# A minibinder on the helical face of a Fructilactobacillus monooxygenase

This site asks a binder to deal with two kinds of chemistry at once. Tyrosine rings and a methionine lie on the target's helices among lysines, glutamates and glutamines, with strands and loops alongside. A partner has to cover the nonpolar atoms without depriving the neighboring polar groups of hydrogen bonds.

The target is a monooxygenase from Fructilactobacillus, or possibly one domain of it: MIRKISVTFGSEAILKQIMKKYPERHMALFAAANNAHGMQLVDYSGEDSVFTSPVVYEVNAHAGNDDWEHYISYIEISPSKDQRQILDAQVSNFMSNPDTPTGMTGVYYLTAEGNSDSRILLTLWKQQYDCMKWEKSEQHDFVSYQTFKNDFSANYHEIGYQRVQPKA

The starting design is a minibinder of 87 residues: SEEDMLQFGKDEVLKDLKKIGLDDEELKKLLEKVETMEEALEFMKDLLEILEKEAPKASGEKKKAIRDFIDFVDKYISLLQFMIANQ

Computed backbone of the complex, before any changes:
Amino acid sequence: MIRKISVTFGSEAILKQIMKKYPERHMALFAAANNAHGMQLVDYSGEDSVFTSPVVYEVNAHAGNDDWEHYISYIEISPSKDQRQILDAQVSNFMSNPDTPTGMTGVYYLTAEGNSDSRILLTLWKQQYDCMKWEKSEQHDFVSYQTFKNDFSANYHEIGYQRVQPKA
Amino acid sequence: SEEDMLQFGKDEVLKDLKKIGLDDEELKKLLEKVETMEEALEFMKDLLEILEKEAPKASGEKKKAIRDFIDFVDKYISLLQFMIANQ
Repeated sequence: MIRKISVTFGSEAILKQIMKKYPERHMALFAAANNAHGMQLVDYSGEDSVFTSPVVYEVNAHAGNDDWEHYISYIEISPSKDQRQILDAQVSNFMSNPDTPTGMTGVYYLTAEGNSDSRILLTLWKQQYDCMKWEKSEQHDFVSYQTFKNDFSANYHEIGYQRVQPKA
Repeated sequence: SEEDMLQFGKDEVLKDLKKIGLDDEELKKLLEKVETMEEALEFMKDLLEILEKEAPKASGEKKKAIRDFIDFVDKYISLLQFMIANQ
């Protein structure tokens, strides 16, 4: 069971060098899909990070048969205490539901290390298009911006990433 | 498929245009003429400029709807750019 996910950011060239340095690790290189120039390297080995300046996520829950080869999406929320209890319950119901969104291959519910108030829903997809259809569906409402819009203390961010093809 | 993705984008754009009251006949005609990813990309970039000009003029529920629409258009532009680059 994966207990940690680590992420680092940098240029494509530097991140590729890090990947080559640690061939025993399960790492994937991604490019941001939202009007972005940013790259990230994800280590999903489930072990302590080898990165110099990582963002480390603790895995609270995981479901699915992960496919890291295509598209991933981060929904990061810093909910109020009351909203957090509601969010935790709704995520649990979502992840236990056998009717998964079309094209979703995996889902992780995370907390950022050093920020116990944060919650991240990381979703893995066959393609970005499937994720965009989910974002327009009622199945997505429980984590939408509209759901958290009235909580002054809540920060809401959503960022998608495309897998950088290793063959190219 | 490319056809399904293009139709999805057209359908969602039309819905959001109606929601914010910008579904004029000229814009709808331009949207209907989109047949390729490259044409869709050009349309969506032009649409994004319109929406960015409209967002500061709006308030309340309409402003939130415009912000959500901008977010969708940004993501769709990124998808189109990715697919064009990987043809």

All structures and outcomes here are computed, not measured, and each effect comes from comparing predicted interfaces. The binder meets the target with helices 1 and 4. Each design is compared with the parent sequence, the best one found up to that point, and all substitutions are in the binder.

## The central face and its borders

The first design has leucine in place of Phe8, a helix 1 residue whose ring rests against the target's Tyr129, Met132 and Lys133. The calculation strongly disfavors it, and Phe8 stays. The model can no longer place the binder with confidence, so there are no new contacts to describe. Leucine is hydrophobic but smaller and branched, and a broad, flat ring is probably needed to span this patch.

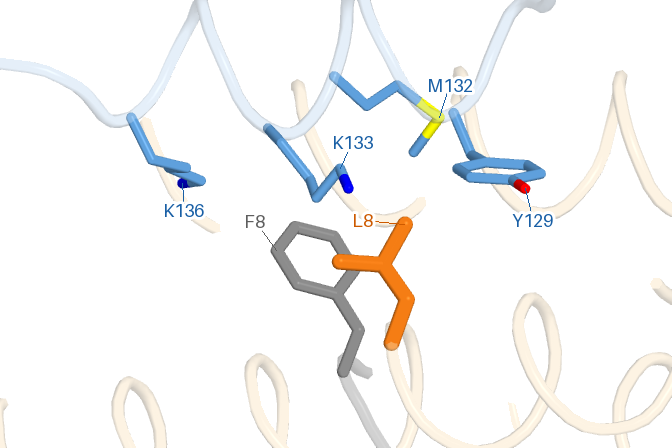
Leucine in place of Phe8 near the target's Tyr129, Met132, Lys133 and Lys136, with the old side chain gray, the new one orange and target residues blue. In every panel, a dashed line is a polar contact in that particular model; some don't hold up in repeat predictions, and the text doesn't count them.

On helix 4, Lys75 lies against the target's Met132, forms salt bridges with Glu135 and Glu158, and shares a backbone hydrogen bond with Gln128. With arginine in place of Lys75, predicted binding is essentially unchanged, and lysine is retained. Arginine preserves the salt bridges and hydrogen bond but gives up the contact with Met132. Elsewhere, the binder's Asp74 gains a hydrogen bond to the target's Asn35, while its Asp16 loses a salt bridge to Lys136 and its Lys64 no longer sits close to the like-charged Lys149. Either cation seems to satisfy the target's glutamates.

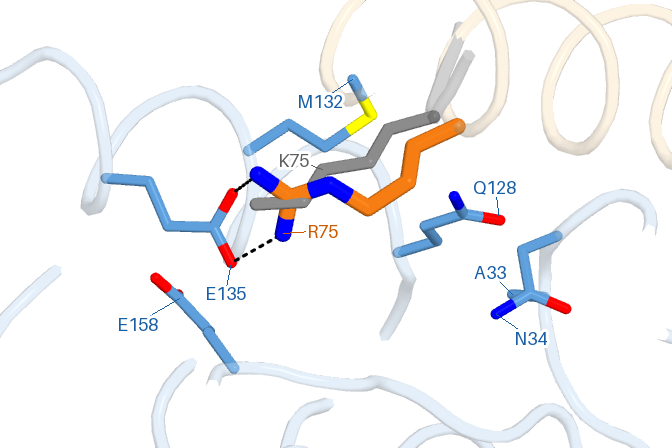
Arginine in place of Lys75, with the target's Gln128, Met132, Glu135 and Glu158 among the residues drawn.

Farther along helix 4, methionine is tried in place of Phe82, which leans on Gln162 in a target strand. This design is predicted to bind more weakly and is set aside. Methionine still reaches Gln162, and the binder's Lys64 again eases away from the target's Lys149. A flexible chain may cover the glutamine less well than a rigid ring.

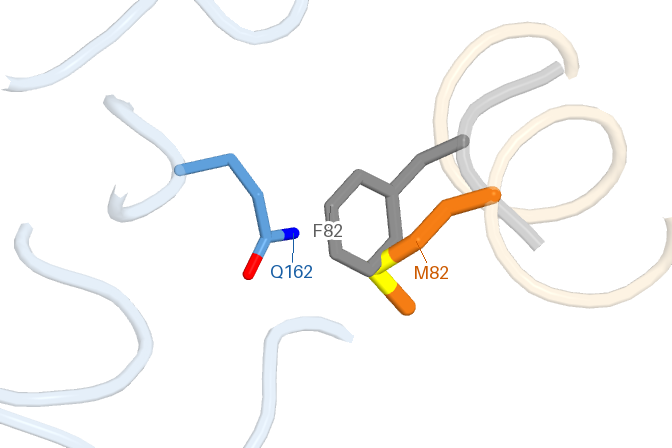
Methionine in place of Phe82, beside the target's Gln162.

Back on helix 1, isoleucine is put in place of Met5, whose side chain meets the target's Tyr129. The calculation favors this design, which becomes the parent sequence. Ile5 touches the same tyrosine, so the contacts alone do not explain the gain. The close approach of the binder's Lys64 to the target's Lys149 disappears, but it also did so in designs that brought no benefit. Possibly the stiffer, branched side chain fits the ring better and loses less freedom on binding.

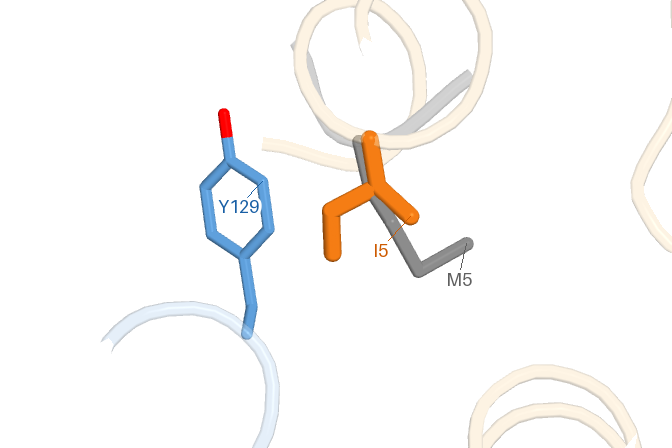
Isoleucine in place of Met5, beside the target's Tyr129.

## Along helix 4

Lys64 now only grazes the target's Lys149 and Asn150. Glutamine in place of Lys64 makes no appreciable difference to the prediction and is not carried forward. It settles against the target's Tyr145 and forms a hydrogen bond with it. Such a bond at an exposed edge may do little more than replace one made with water.

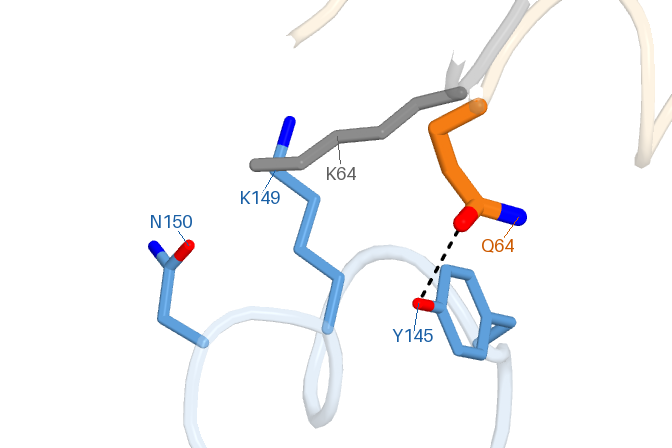
Glutamine in place of Lys64, with the target's Tyr145, Lys149 and Asn150.

The next design has glutamine in place of Phe82, the ring that covers the target's Gln162. It is disfavored by the calculation, so phenylalanine remains. The new amide both touches Gln162 and hydrogen-bonds to it, yet this does not make up for the ring. Since methionine also falls short, the position appears to reward a large, flat surface, even though its partner is polar.

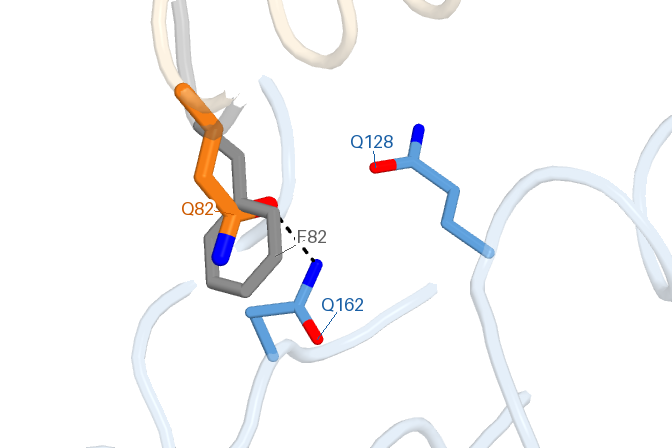
Glutamine in place of Phe82, with the target's Gln128 and Gln162.

Leu79 nestles against the target's Gln128, Tyr129 and Met132. With threonine in place of Leu79, the design is predicted to bind much more weakly, and leucine is kept. Threonine forms a hydrogen bond to Gln128, but the nonpolar packing is gone. The shorter side chain probably leaves a gap in the middle of the interface, for which a hydroxyl is poor compensation.

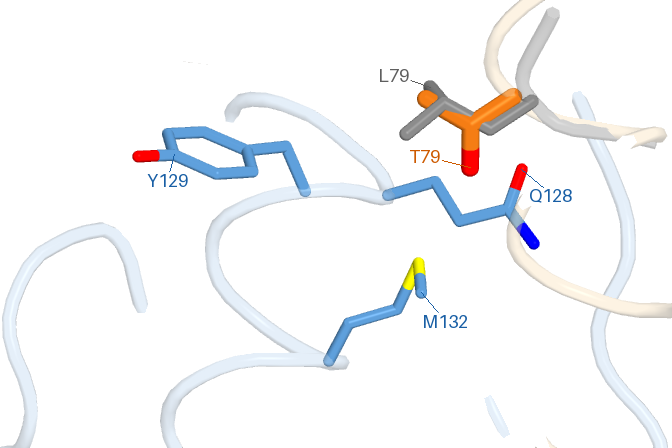
Threonine in place of Leu79, with the target's Gln128, Tyr129 and Met132.

Another design puts isoleucine in place of Lys64, at the fringe of the target's Lys149 and Asn150. It is predicted to bind more tightly and takes over as the parent sequence. Ile64 merely brushes Asn150, so direct contacts offer little explanation. Removing a positive charge near Lys149 cannot be the whole reason, because glutamine does that too, without benefit. Isoleucine's nonpolar character or shape may help this end of the helix settle.

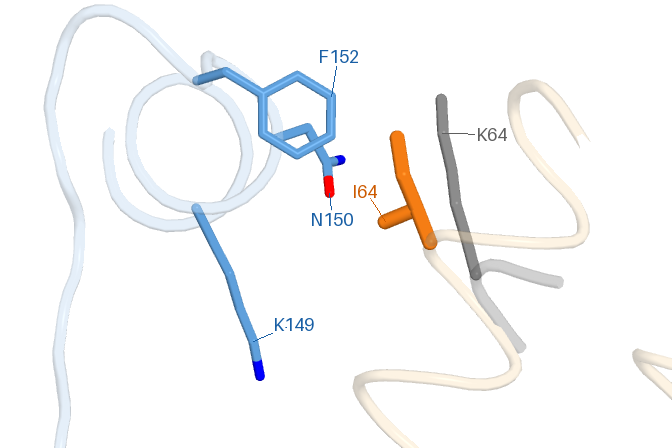
Isoleucine in place of Lys64, with the target's Lys149, Asn150 and Phe152.

Asp71 makes only glancing contact with the target's Glu158, another acid. Methionine in place of Asp71 leaves the design level with the parent sequence, which stands. The longer side chain lies against the target's Tyr145 and Glu158, and the binder's Lys75 now packs against Glu158 too. Exchanging an acid for nonpolar contact looks chemically sensible here, but on its own it yields no clear computed gain.

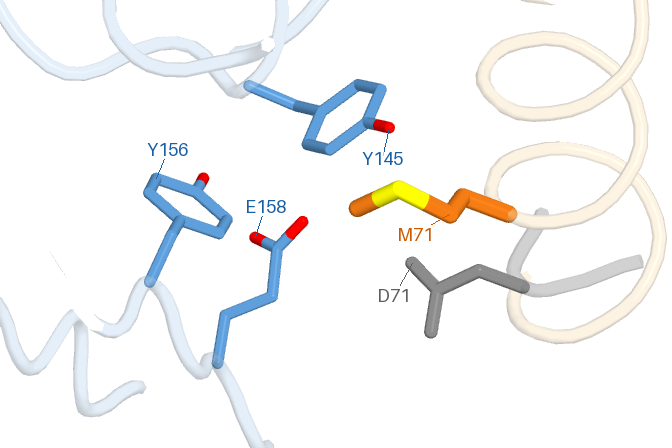
Methionine in place of Asp71, with the target's Tyr145, Tyr156 and Glu158.

Leucine is next placed at Ala65, which has no lasting contact with the target. The calculation is indifferent, and alanine stays for now. Leucine also finds no consistent partner, presumably because this position is too far from the target in this pose.

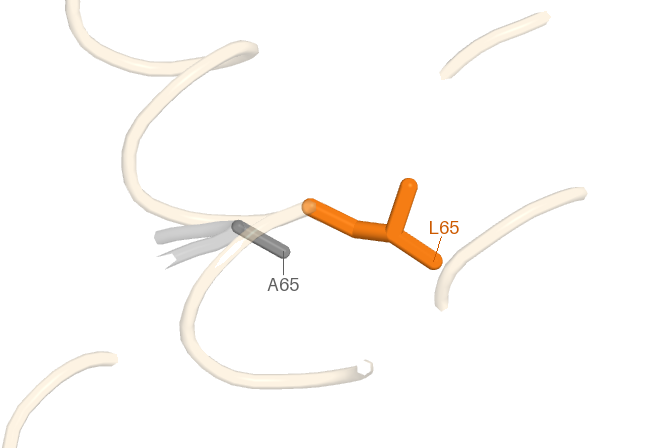
Leucine in place of Ala65, with no target residue near enough to be drawn.

## Around the target's Met132 and Lys136

Tyr76 of helix 4 sits against the target's Met132. A design with methionine in place of Tyr76 is predicted to bind about as well as the parent sequence and is not adopted. Met76 maintains the contact. In contrast to positions 8 and 82, this one seems to accept nonpolar bulk without a ring.

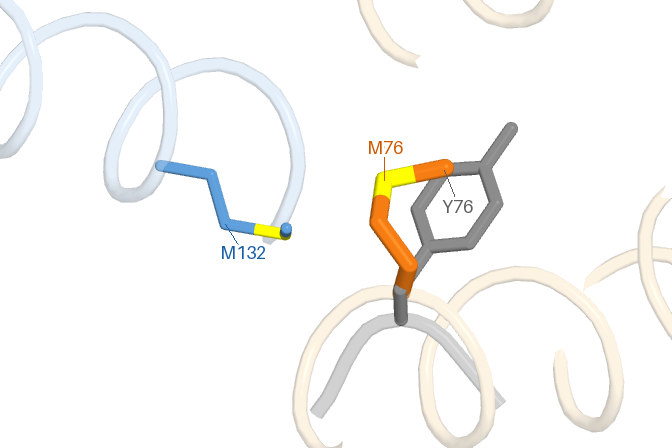
Methionine in place of Tyr76, beside the target's Met132.

On helix 1, tyrosine is tried in place of Glu12, which lies along the target's Lys136. The prediction hardly moves, and glutamate is retained. Tyrosine lies along the same lysine, while the salt bridges from the binder's Asp16 to Lys136 and from its Lys75 to Glu158 are lost. Either the ring offsets those losses or the bridges contribute little individually.

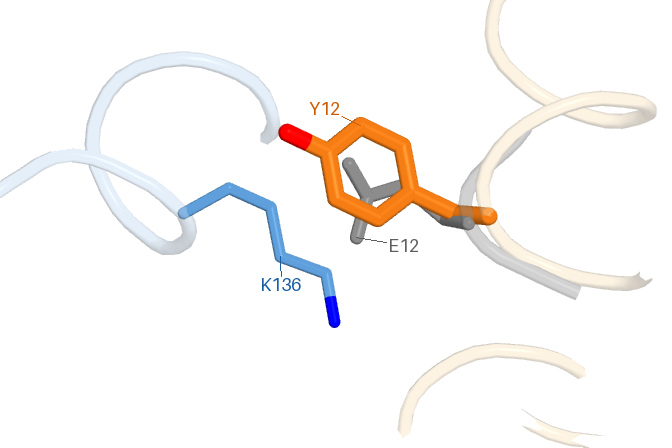
Tyrosine in place of Glu12, beside the target's Lys136.

## The flanks of the interface

One design combines four substitutions: glutamate in place of Asp4, leucine in place of Ala65, glutamate in place of Arg67 and methionine in place of Asp71. In the parent sequence, Asp4, Arg67 and Asp71 just skim the target's Tyr129, Lys149 and Glu158, respectively, and Ala65 has no regular partner. The combination is favored by the calculation, and all four pass into the new parent sequence.

Glu4 remains marginal, but helix 4 gains a contact patch. Glu67 packs against the target's Tyr145 and hydrogen-bonds to it, Met71 lies against Tyr145 and Glu158, and Leu65 reaches Gln146. The binder's Ile64 now meets Gln146 as well, and its Asp68 touches Tyr145 and hydrogen-bonds to Gln146. Reversing the charge at position 67 may let the helix approach the Lys149 region, bringing its neighbors within reach. That substitution is never tested alone, however, and Leu65 and Met71 were each neutral singly, so the credit belongs to the group.

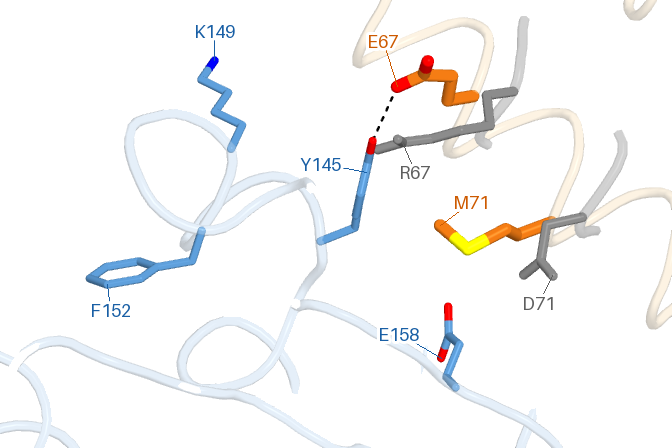
Glutamate in place of Arg67 and methionine in place of Asp71, with the target's Tyr145, Lys149, Phe152 and Glu158.

Near the start of helix 1, methionine is put in place of Glu4, which scarcely reaches the target's Tyr129. Predicted binding stays about the same, and the parent sequence is kept. Methionine gets no better purchase on the tyrosine, which suggests that the position is largely exposed to solvent.

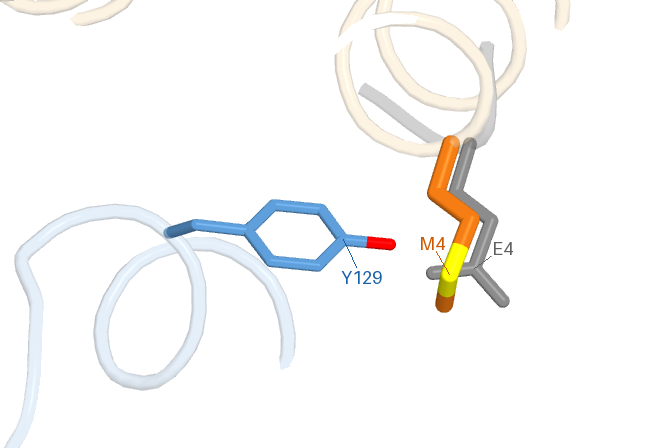
Methionine in place of Glu4, near the target's Tyr129.

Aspartate in place of Glu4 restores the original residue at that same faint contact with the target's Tyr129. The calculation finds little to choose between them, and Glu4 remains. Aspartate is just as peripheral, so the gain from the combined design probably comes from its helix 4 substitutions.

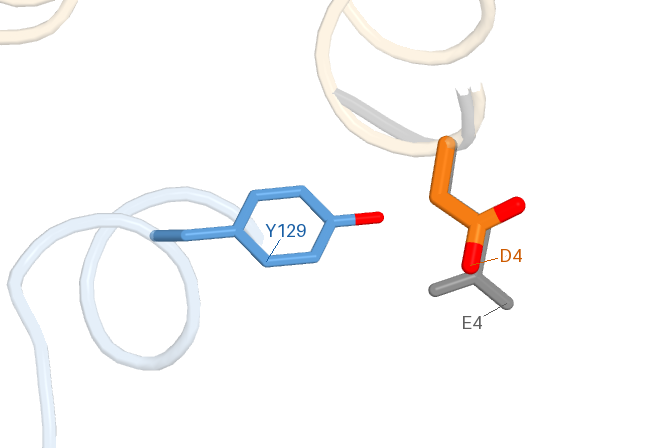
Aspartate in place of Glu4, near the target's Tyr129.

## What the target asks of a binder

The best design overall carries Glu4, Ile5, Ile64, Leu65, Glu67 and Met71. It has a confidently modelled interface and is predicted to bind much more tightly than the starting design.

Its sequence is: SEEEILQFGKDEVLKDLKKIGLDDEELKKLLEKVETMEEALEFMKDLLEILEKEAPKASGEKKILIEDFIMFVDKYISLLQFMIANQ

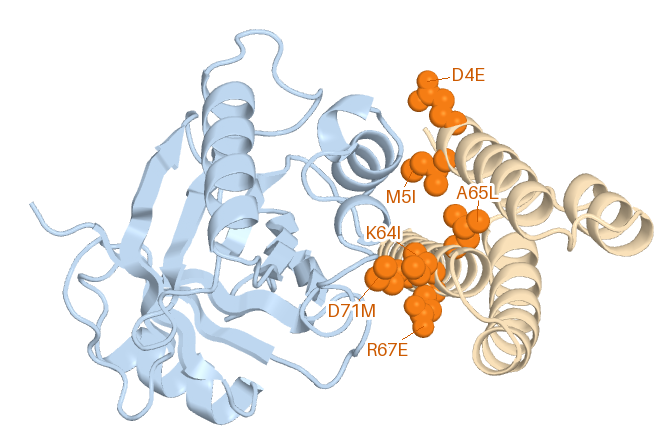
The final complex, with the target pale blue, the binder pale orange and the side chains that differ from the start as orange spheres.

The predictions favor a well-filled nonpolar center over the target's Tyr129 and Met132. In the binder, this means an aromatic ring at position 8, leucine's bulk at 79 and isoleucine over methionine at 5. Phe72, never varied, also covers Met132, while position 76 accepts tyrosine or methionine. Beside this center, phenylalanine is preferred at 82, over the target's Gln162, and either lysine or arginine serves at 75, facing Glu135 and Glu158.

Toward the target's Tyr145 and Gln146, the predictions favor Ile64 and, as a group, Leu65, Glu67 and Met71, with Asp68 adding a hydrogen bond. Binder positions 4 and 12 tolerate the substitutions tried. What the calculations disfavor is shrinking the central side chains, removing the ring at 8 or 82, or trading nonpolar coverage for a lone hydrogen bond.